# Recognizing a strand and a loop: a minibinder for a YtkA-like domain

A binder at this site faces a mixed chemical problem. Acidic side chains share the target's strands with hydrophobic ones, while an adjoining loop presents histidine, proline, methionine and exposed backbone. Polar groups that leave water need new partners, and nonpolar ones need a close fit.

The target is a YtkA-like domain-containing protein from Silvibacterium bohemicum, possibly just one domain of it: MVNASLLLLAEALAMTACHRTRPIDDAGISIQQRITPQPPRVGPASVAIQLSDAAARPVEAVRITVEADMSHPGMSPVFAEARKEKPGDYLATLNLNMGGDWVVLTHVELPGGKKLERQMDLRGVASR

The starting binder has 81 residues and three helices: DEEAERIREENAGDAYLAMLLARAARYTEDPELKRRLYAEVAALYEAYLEEVERRVPDPEEDPYYRGTREYLEEILEFLRQ

Backbone model:
Amino acid sequence: MVNASLLLLAEALAMTACHRTRPIDDAGISIQQRITPQPPRVGPASVAIQLSDAAARPVEAVRITVEADMSHPGMSPVFAEARKEKPGDYLATLNLNMGGDWVVLTHVELPGGKKLERQMDLRGVASR
Amino acid sequence: DEEAERIREENAGDAYLAMLLARAARYTEDPELKRRLYAEVAALYEAYLEEVERRVPDPEEDPYYRGTREYLEEILEFLRQ
């Protein structure tokens, strides 16, 4: 049975979907992510982001924003802007300020307006 | 508190839906749809908070309750504008 909230979500996705990015393999751009510390815990977490093309050459982004949302009740999302460390390598610091389950969504804007996204799930972020 | 954790587990599906709706609201440019999406998020969080208040003796000691209440207040403030 479909509830009203699911129908509303479908409408919103349809209205925003015209700019959705293609899967990374289809676009020839690889997004690799690593979070530190492992395992993650409450506090600052570093998200290292590596962009490369099919020839493994670095890819430049105009802007990279990382958002983290809890996948259970907990708090408002947190955001961080990634900073370029060198061509193709970016670093963002998230403040994971509550233990539990998080969904990390990385938004990559490329020259020319193309946008890519990558999701990373963090299960059981430890309170200490 | 064991009871608060049980409620979060019972609410996991609705919480995931609320997360998706809030994400959609953040990136939707249509102001009427954005408001409708946030209204649904608010309703889901209100239901969760009411359940915690009903079943947990001291909800204010639960950081997930406090954090969700604070987020709900942000959403409601937006909706009042």
């Amino acid at each position: 049975m479909v509830n009203a909230s699911l129908l509303l979500l479908a409408e919103a996705l349809a209205m925003t979907a015209c700019h959705r990015t293609r899967p990374i393999d289809d676009a020839g751009i690889s997004i690799q992510q690593r979070i530190t510390p492992q395992p993650p815990r409450v506090g600052p977490a570093s998200v290292a982001i590596q962009l490369s093309d099919a020839a493994a050459r670095p890819v430049e982004a105009v802007r990279i924003t990382v958002e983290a949302d809890m996948s259970h009740p907990g708090m408002s999302p947190v955001f961080a802007e990634a900073r370029k460390e060198k061509p193709g390598d970016y670093l963002a610091t998230l403040n994971l300020n509550m233990g539990g389950d998080w969904v990390v969504l990385t938004h990559v804007e490329l020259p020319g307006g193309k946008k890519l996204e990558r999701q990373m799930d963090l299960r059981g972020v430890a309170s200490r | 508190d064991e009871e608060a954790e049980r409620i979060r587990e019972e609410n996991a599906g609705d919480a995931y839906l609320a997360m998706l709706l809030a994400r959609a609201a953040r990136y939707t440019e249509d102001p009427e749809l954005k408001r409708r999406l946030y209204a649904e998020v608010a309703a889901l969080y209100e239901a969760y908070l009411e359940e915690v208040e009903r079943r947990v003796p001291d909800p204010e000691e639960d950081p997930y309750y406090r954090g969700t209440r604070e987020y709900l207040e942000e959403i409601l403030e937006f909706l009042r504008q």

All structures and binding outcomes here are computed, not measured. Each variant is built on the best design so far, the current lead, and compared with it.

## Y48V, Y64Q and G67L

Binder Y48 rests on target P73, and G67 grazes target G74 and M75. Y64 lies against the target's loops, hydrogen bonding to the G99 backbone. Carrying these swaps, the binder is predicted to be far weaker. No reliable placement emerges, perhaps because two rings disappear while leucine crowds the loop.

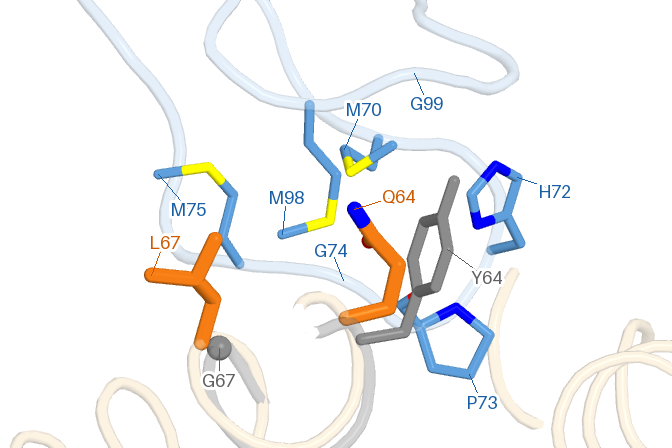
Y64Q and G67L, overlaid on the earlier pose near target G74, M75 and G99, with old side chains gray, new ones orange and target residues blue. The close-ups each come from a single predicted structure, whose polar contacts are dashed; the text follows the consensus of the predictions, so the two can differ.

## R23L and A24M

In helix 1, R23 forms a salt bridge with target E67 and touches target L105; A24 brushes target L9 and A12. If both swaps are introduced, predicted binding weakens. M24 reaches target L13 and T16, but L23 sits against the target's acidic D69, plausibly a poor exchange for a charge pair.

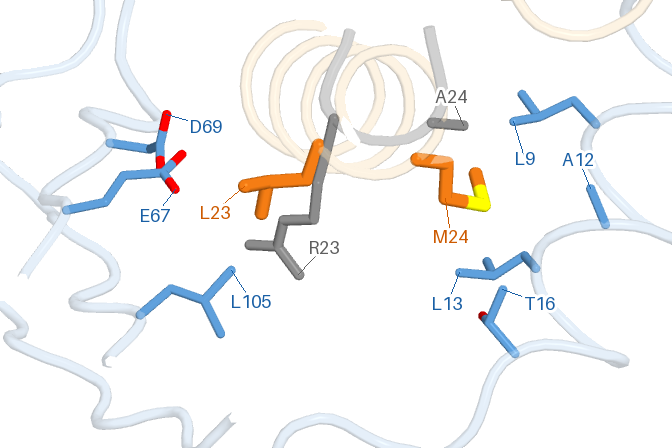
R23L and A24M near target E67, D69 and L13.

## R26K, T68F and Y71H

Binder R26 pairs with target E67 and D69. In helix 3, T68 hydrogen bonds to target G74, and Y71 covers target M75, S76 and P77. Once these swaps are in the sequence, expected affinity is much lower. The complex becomes uncertain, possibly because strand and loop contacts are disturbed together.

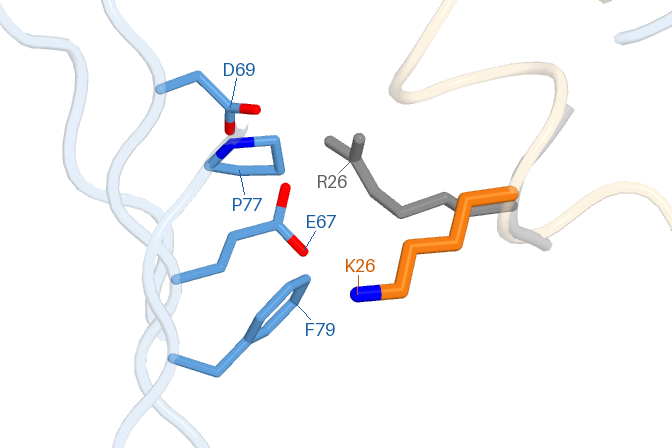
R26K, overlaid on the earlier pose near target E67 and D69.

## L20F, R26K and L37Y

Binder L20 touches target L9, L37 touches target L8 and A12, and R26 bridges the acidic pair. The predicted change in binding is a large decrease. In a different pose, neither new ring holds the target, and K26 keeps target D69 but loses E67. Lysine may span two carboxylates less readily than arginine's broad guanidinium.

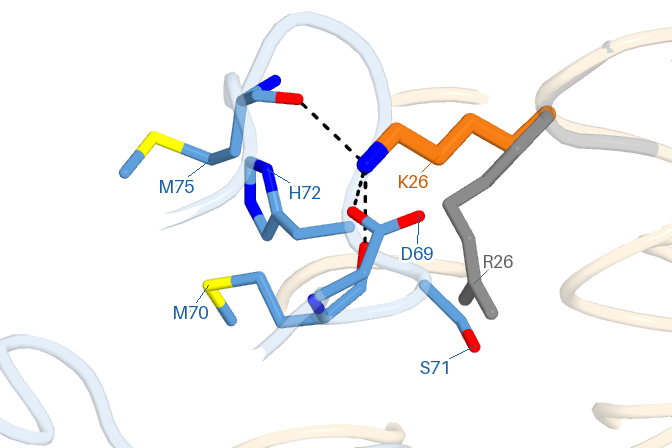
R26K near target D69, M70 and M75, with the old binder overlaid on the new pose.

## A43R and P63E

A43, in helix 2, has no lasting target contact; P63, in helix 3, skims target G74 and M98. With both swaps, the binder is predicted to be stronger and becomes the current lead. R43 stays unengaged, while E63 settles against target M98. Its longer side chain may help, though neither swap is tested alone.

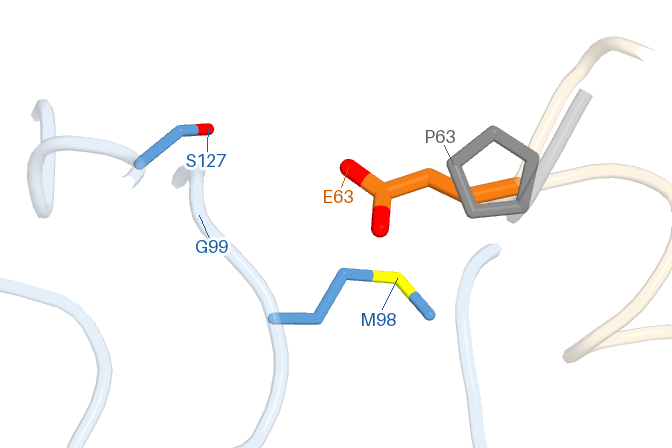
P63E beside target M98 and G99.

## R26Q and Y27Q

Binder R26 holds the acidic pair, and Y27 hydrogen bonds to target E67 and H107. If both become glutamine, modelled binding weakens sharply. No dependable pose remains; glutamine can hydrogen bond, but probably cannot replace the charge and the ring.

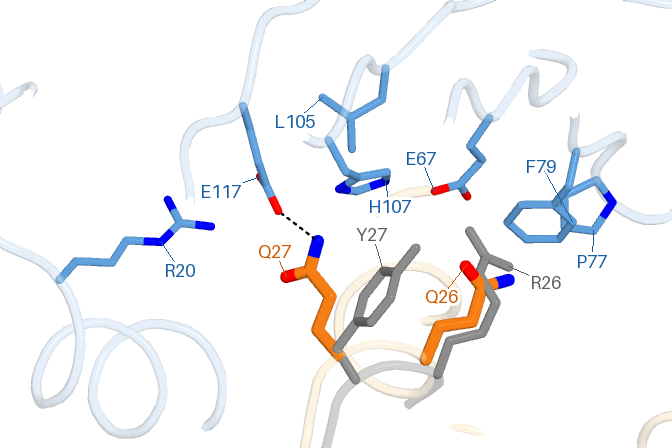
R26Q and Y27Q near target E67, F79 and H107.

## R26T and Y64K

Binder R26 engages the target's strands, and Y64 its loops around P73 and M98. With these swaps in place, predicted affinity is far lower. The binder cannot be placed with confidence, likely because threonine is short and neutral while lysine brings charge to a largely nonpolar patch.

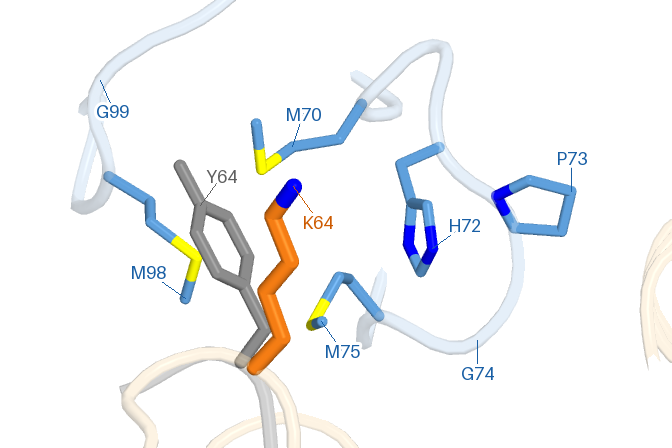
Y64K near target P73, M98 and G99.

## Y27Q, E29D and E63F

Binder Y27 bonds to target E67 and H107, E63 touches target M98, and loop residue E29 has no regular partner. The computed result is a steep drop in binding. Docking is unresolved, and the recurrence of Y27Q casts suspicion on losing that tyrosine.

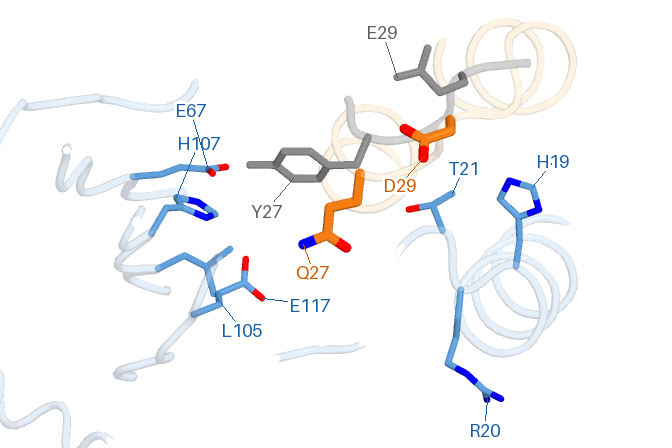
Y27Q and E29D, with target E67, H107 and R20.

## N11F, A15S and L17R

Along helix 1, N11 grazes target P73, A15 meets target H72 and P73, and L17 touches target S5 and L6. Carrying these swaps, the binder is expected to be stronger, and it takes over as the current lead. S15 adds a hydrogen bond to the target's H72 backbone, a possible contributor. F11 and R17 hold nothing, and several contacts with the target's N-terminal stretch vanish, suggesting they are dispensable.

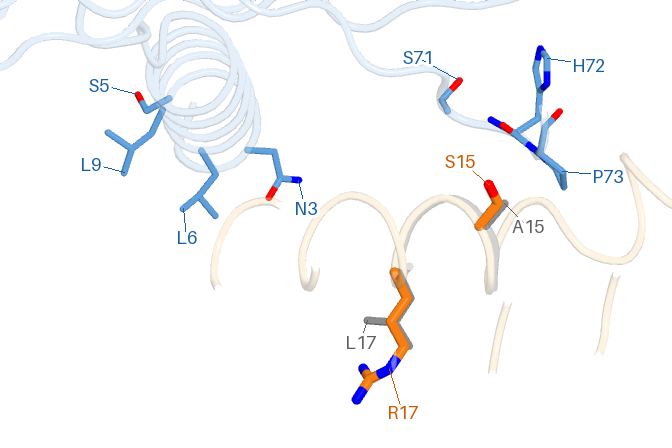
A15S and L17R, with target H72, P73, S5 and L6.

## R8Y and M19I

Binder R8 touches target P73, and M19 lies across target D69, S71 and V103. If these swaps are made, predicted binding weakens greatly. Y8 spreads over more of the loop, but I19 loses target V103, and binder S15 switches its bond to target S71. Branched isoleucine may fit less well than flexible methionine.

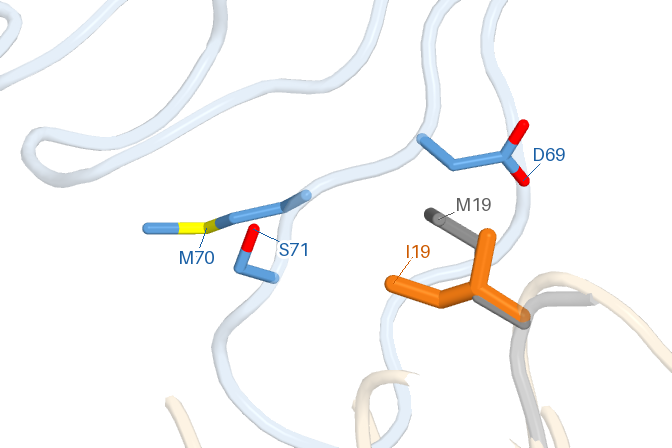
M19I near target D69 and S71, with the old binder overlaid on the new pose.

## F11L and E74D

Binder F11 has no persistent contact, and E74 only brushes target S76. With both swapped, expected affinity is about the same, and the current lead stays. Neither new residue engages the target. Binder S15 loses its bond to target H72, so that bond may matter little.

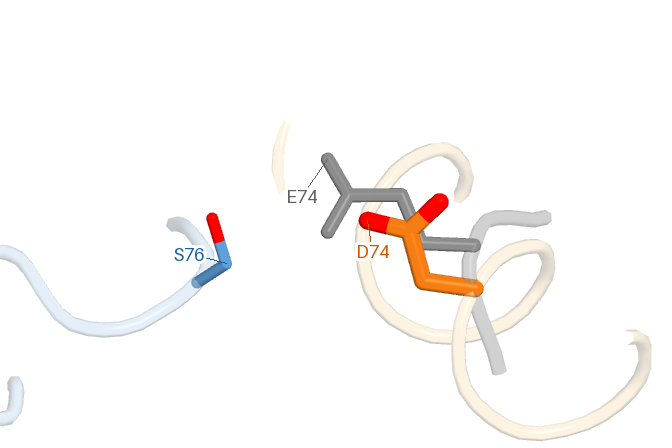
E74D near target S76.

## E29D, Y45V and L76R

None of these binder residues, in a loop, helix 2 and helix 3 respectively, holds the target. The predicted change in binding is an increase, making this variant the current lead. The new side chains are equally unengaged, but binder A12 now meets target H72, and binder Y16 forms a backbone hydrogen bond with target S71. The effect is presumably indirect.

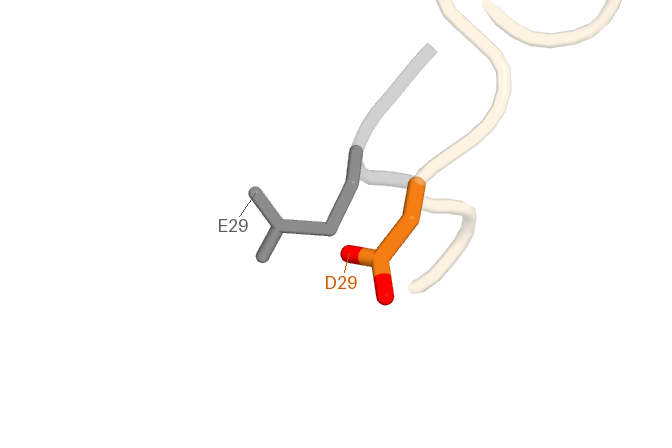
E29D, with no target residue close enough to draw.

## A4R, Y48F and Y71W

Binder A4 has no regular partner, Y48 touches target P73, and Y71 lines target G74, M75 and S76. With these swaps, the binder is predicted to be much weaker. No trustworthy pose results, hinting that a ring's size or hydroxyl matters beyond aromaticity.

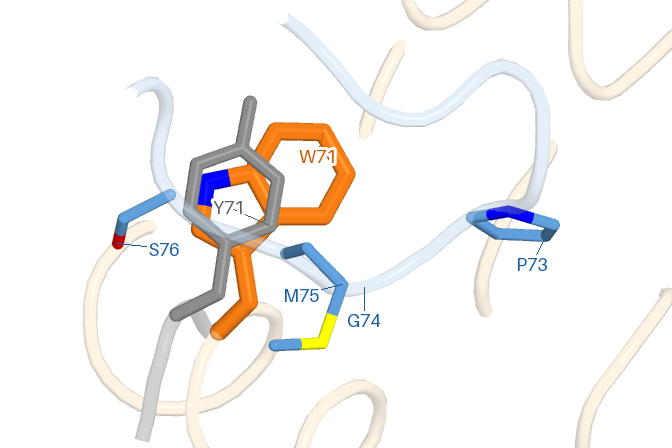
Y71W beside target G74, M75 and S76.

## A12R, M19L and Y64F

Binder A12 touches target H72, M19 touches target D69 and V103, and Y64 bonds to the target's G99 backbone. If all are swapped, modelled binding weakens. L19 keeps its neighbors, and R12 bonds to target H72 and D101 but approaches the target's positive R123. That repulsion, or F64's loss of the G99 bond, may outweigh the gains.

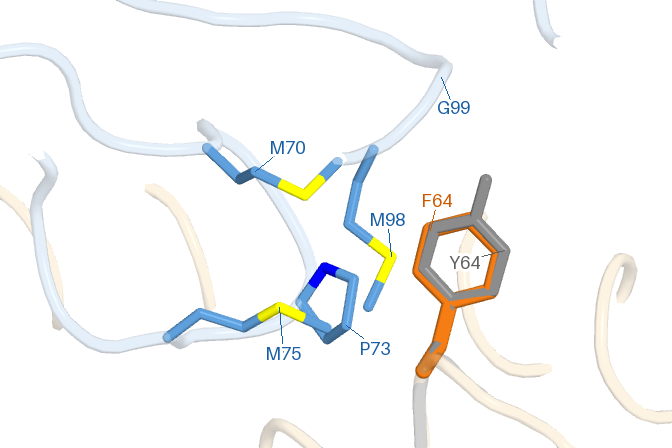
Y64F near target M98 and G99, with the old binder overlaid on the new pose.

## Y71F and E74I

Binder Y71 lies along target G74 to S76, and E74 hydrogen bonds to target S76. Once both swaps are present, predicted affinity is much lower. The pose shifts, F71 moves to target P73 and G74, and I74 disengages. Polar groups here may help keep the helix aligned.

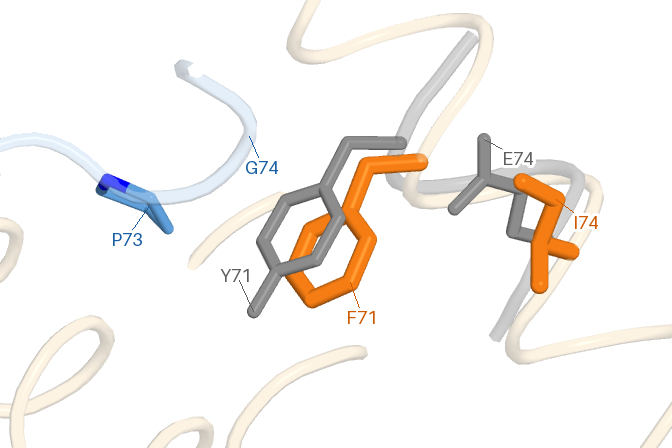
Y71F and E74I near target P73 and G74, with the old binder overlaid on the new pose.

## R8L, E63D and Y64F

Binder R8 touches target P73, E63 touches target M98, and Y64 bonds to target G99. The computed change is a large loss of binding. No pose is convincing; shorter side chains and the missing hydroxyl may together loosen the hold on the loops.

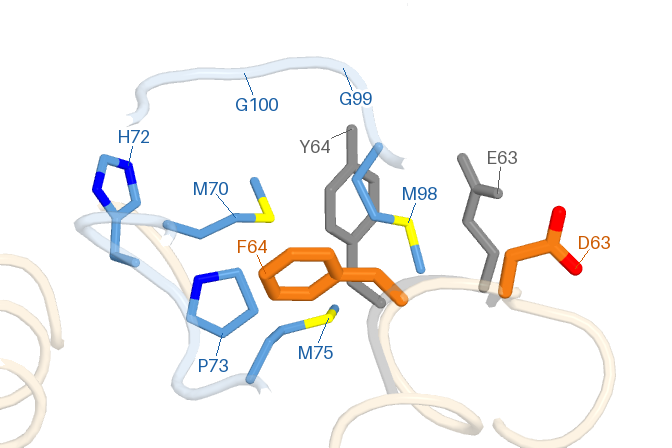
Y64F and E63D, overlaid on the earlier pose near target M98 and G99.

## M19R, Y27K and E74H

Binder M19 contacts target D69 and V103, Y27 bonds to target E67 and H107, and E74 to target S76. Carrying these swaps, the binder is expected to be far weaker. Its placement is unreliable, suggesting that extra positive charge near the acids cannot replace shape and hydrogen bonding.

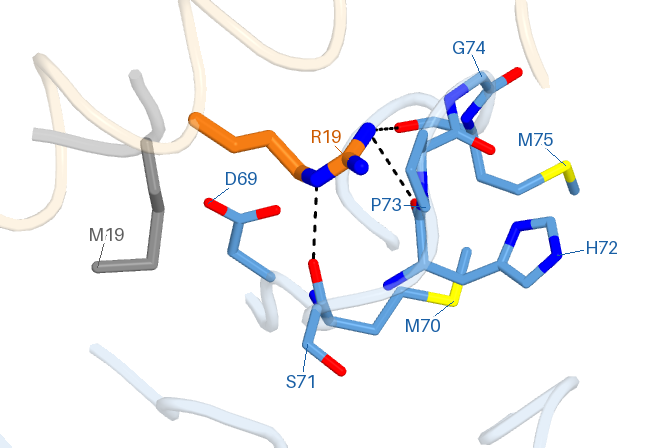
M19R near target D69, M70 and S71.

## D14S, D29E and V45Y

None of these binder residues makes lasting target contact, and the last two swaps restore starting residues. If they are introduced, predicted binding weakens. The replacements remain unengaged, while binder A12 and Y16 lose their recently gained links to target H72 and S71. This supports an indirect role for position 29 or 45, though D14S confounds the comparison.

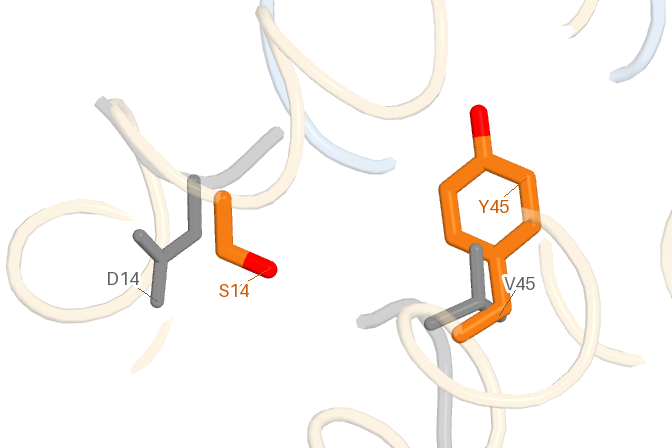
D14S and V45Y, with no target residue close enough to draw.

## What this target wants

The best design carries N11F, A15S, L17R, E29D, A43R, Y45V, P63E and L76R. It has a confidently modelled interface and is predicted to bind far better than the start.

Its sequence is: DEEAERIREEFAGDSYRAMLLARAARYTDDPELKRRLYAEVARLVEAYLEEVERRVPDPEEDEYYRGTREYLEEIREFLRQ

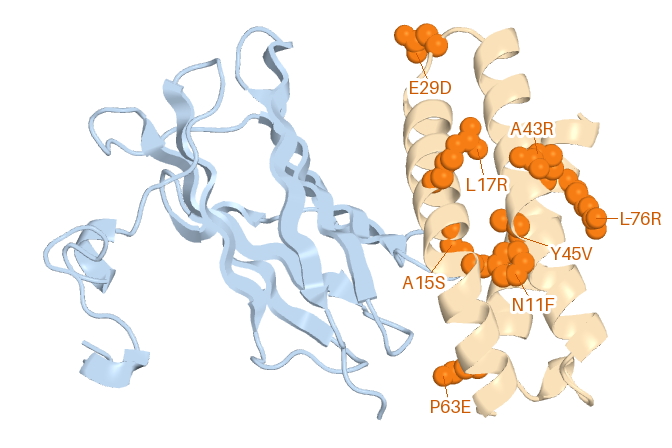
The final complex, with the target pale blue, the binder pale orange and side chains changed from the start as orange spheres.

Since swaps always come in groups, individual preferences are inferences. On the strands, the predictions favor binder R26 against target E67 and D69, Y27 bonding to target E67 and H107, flexible M19 over target V103, and long R23 beside target L105.

Around the target's H72 and P73, they favor small residues at binder positions 12 and 15, flanked by R8 and Y48, with Y16 at target S71. Helix 3 does best with E63 at target M98, Y64 and T68 bonding to the target's G99 and G74 backbones, and Y71 and E74 at target S76.

The predictions discourage replacing the interface tyrosines, even with other aromatics, exchanging R26 for lysine or a neutral residue, and putting positive charge near target R123. They favor keeping this core intact and varying the positions around it, including those that never touch the target.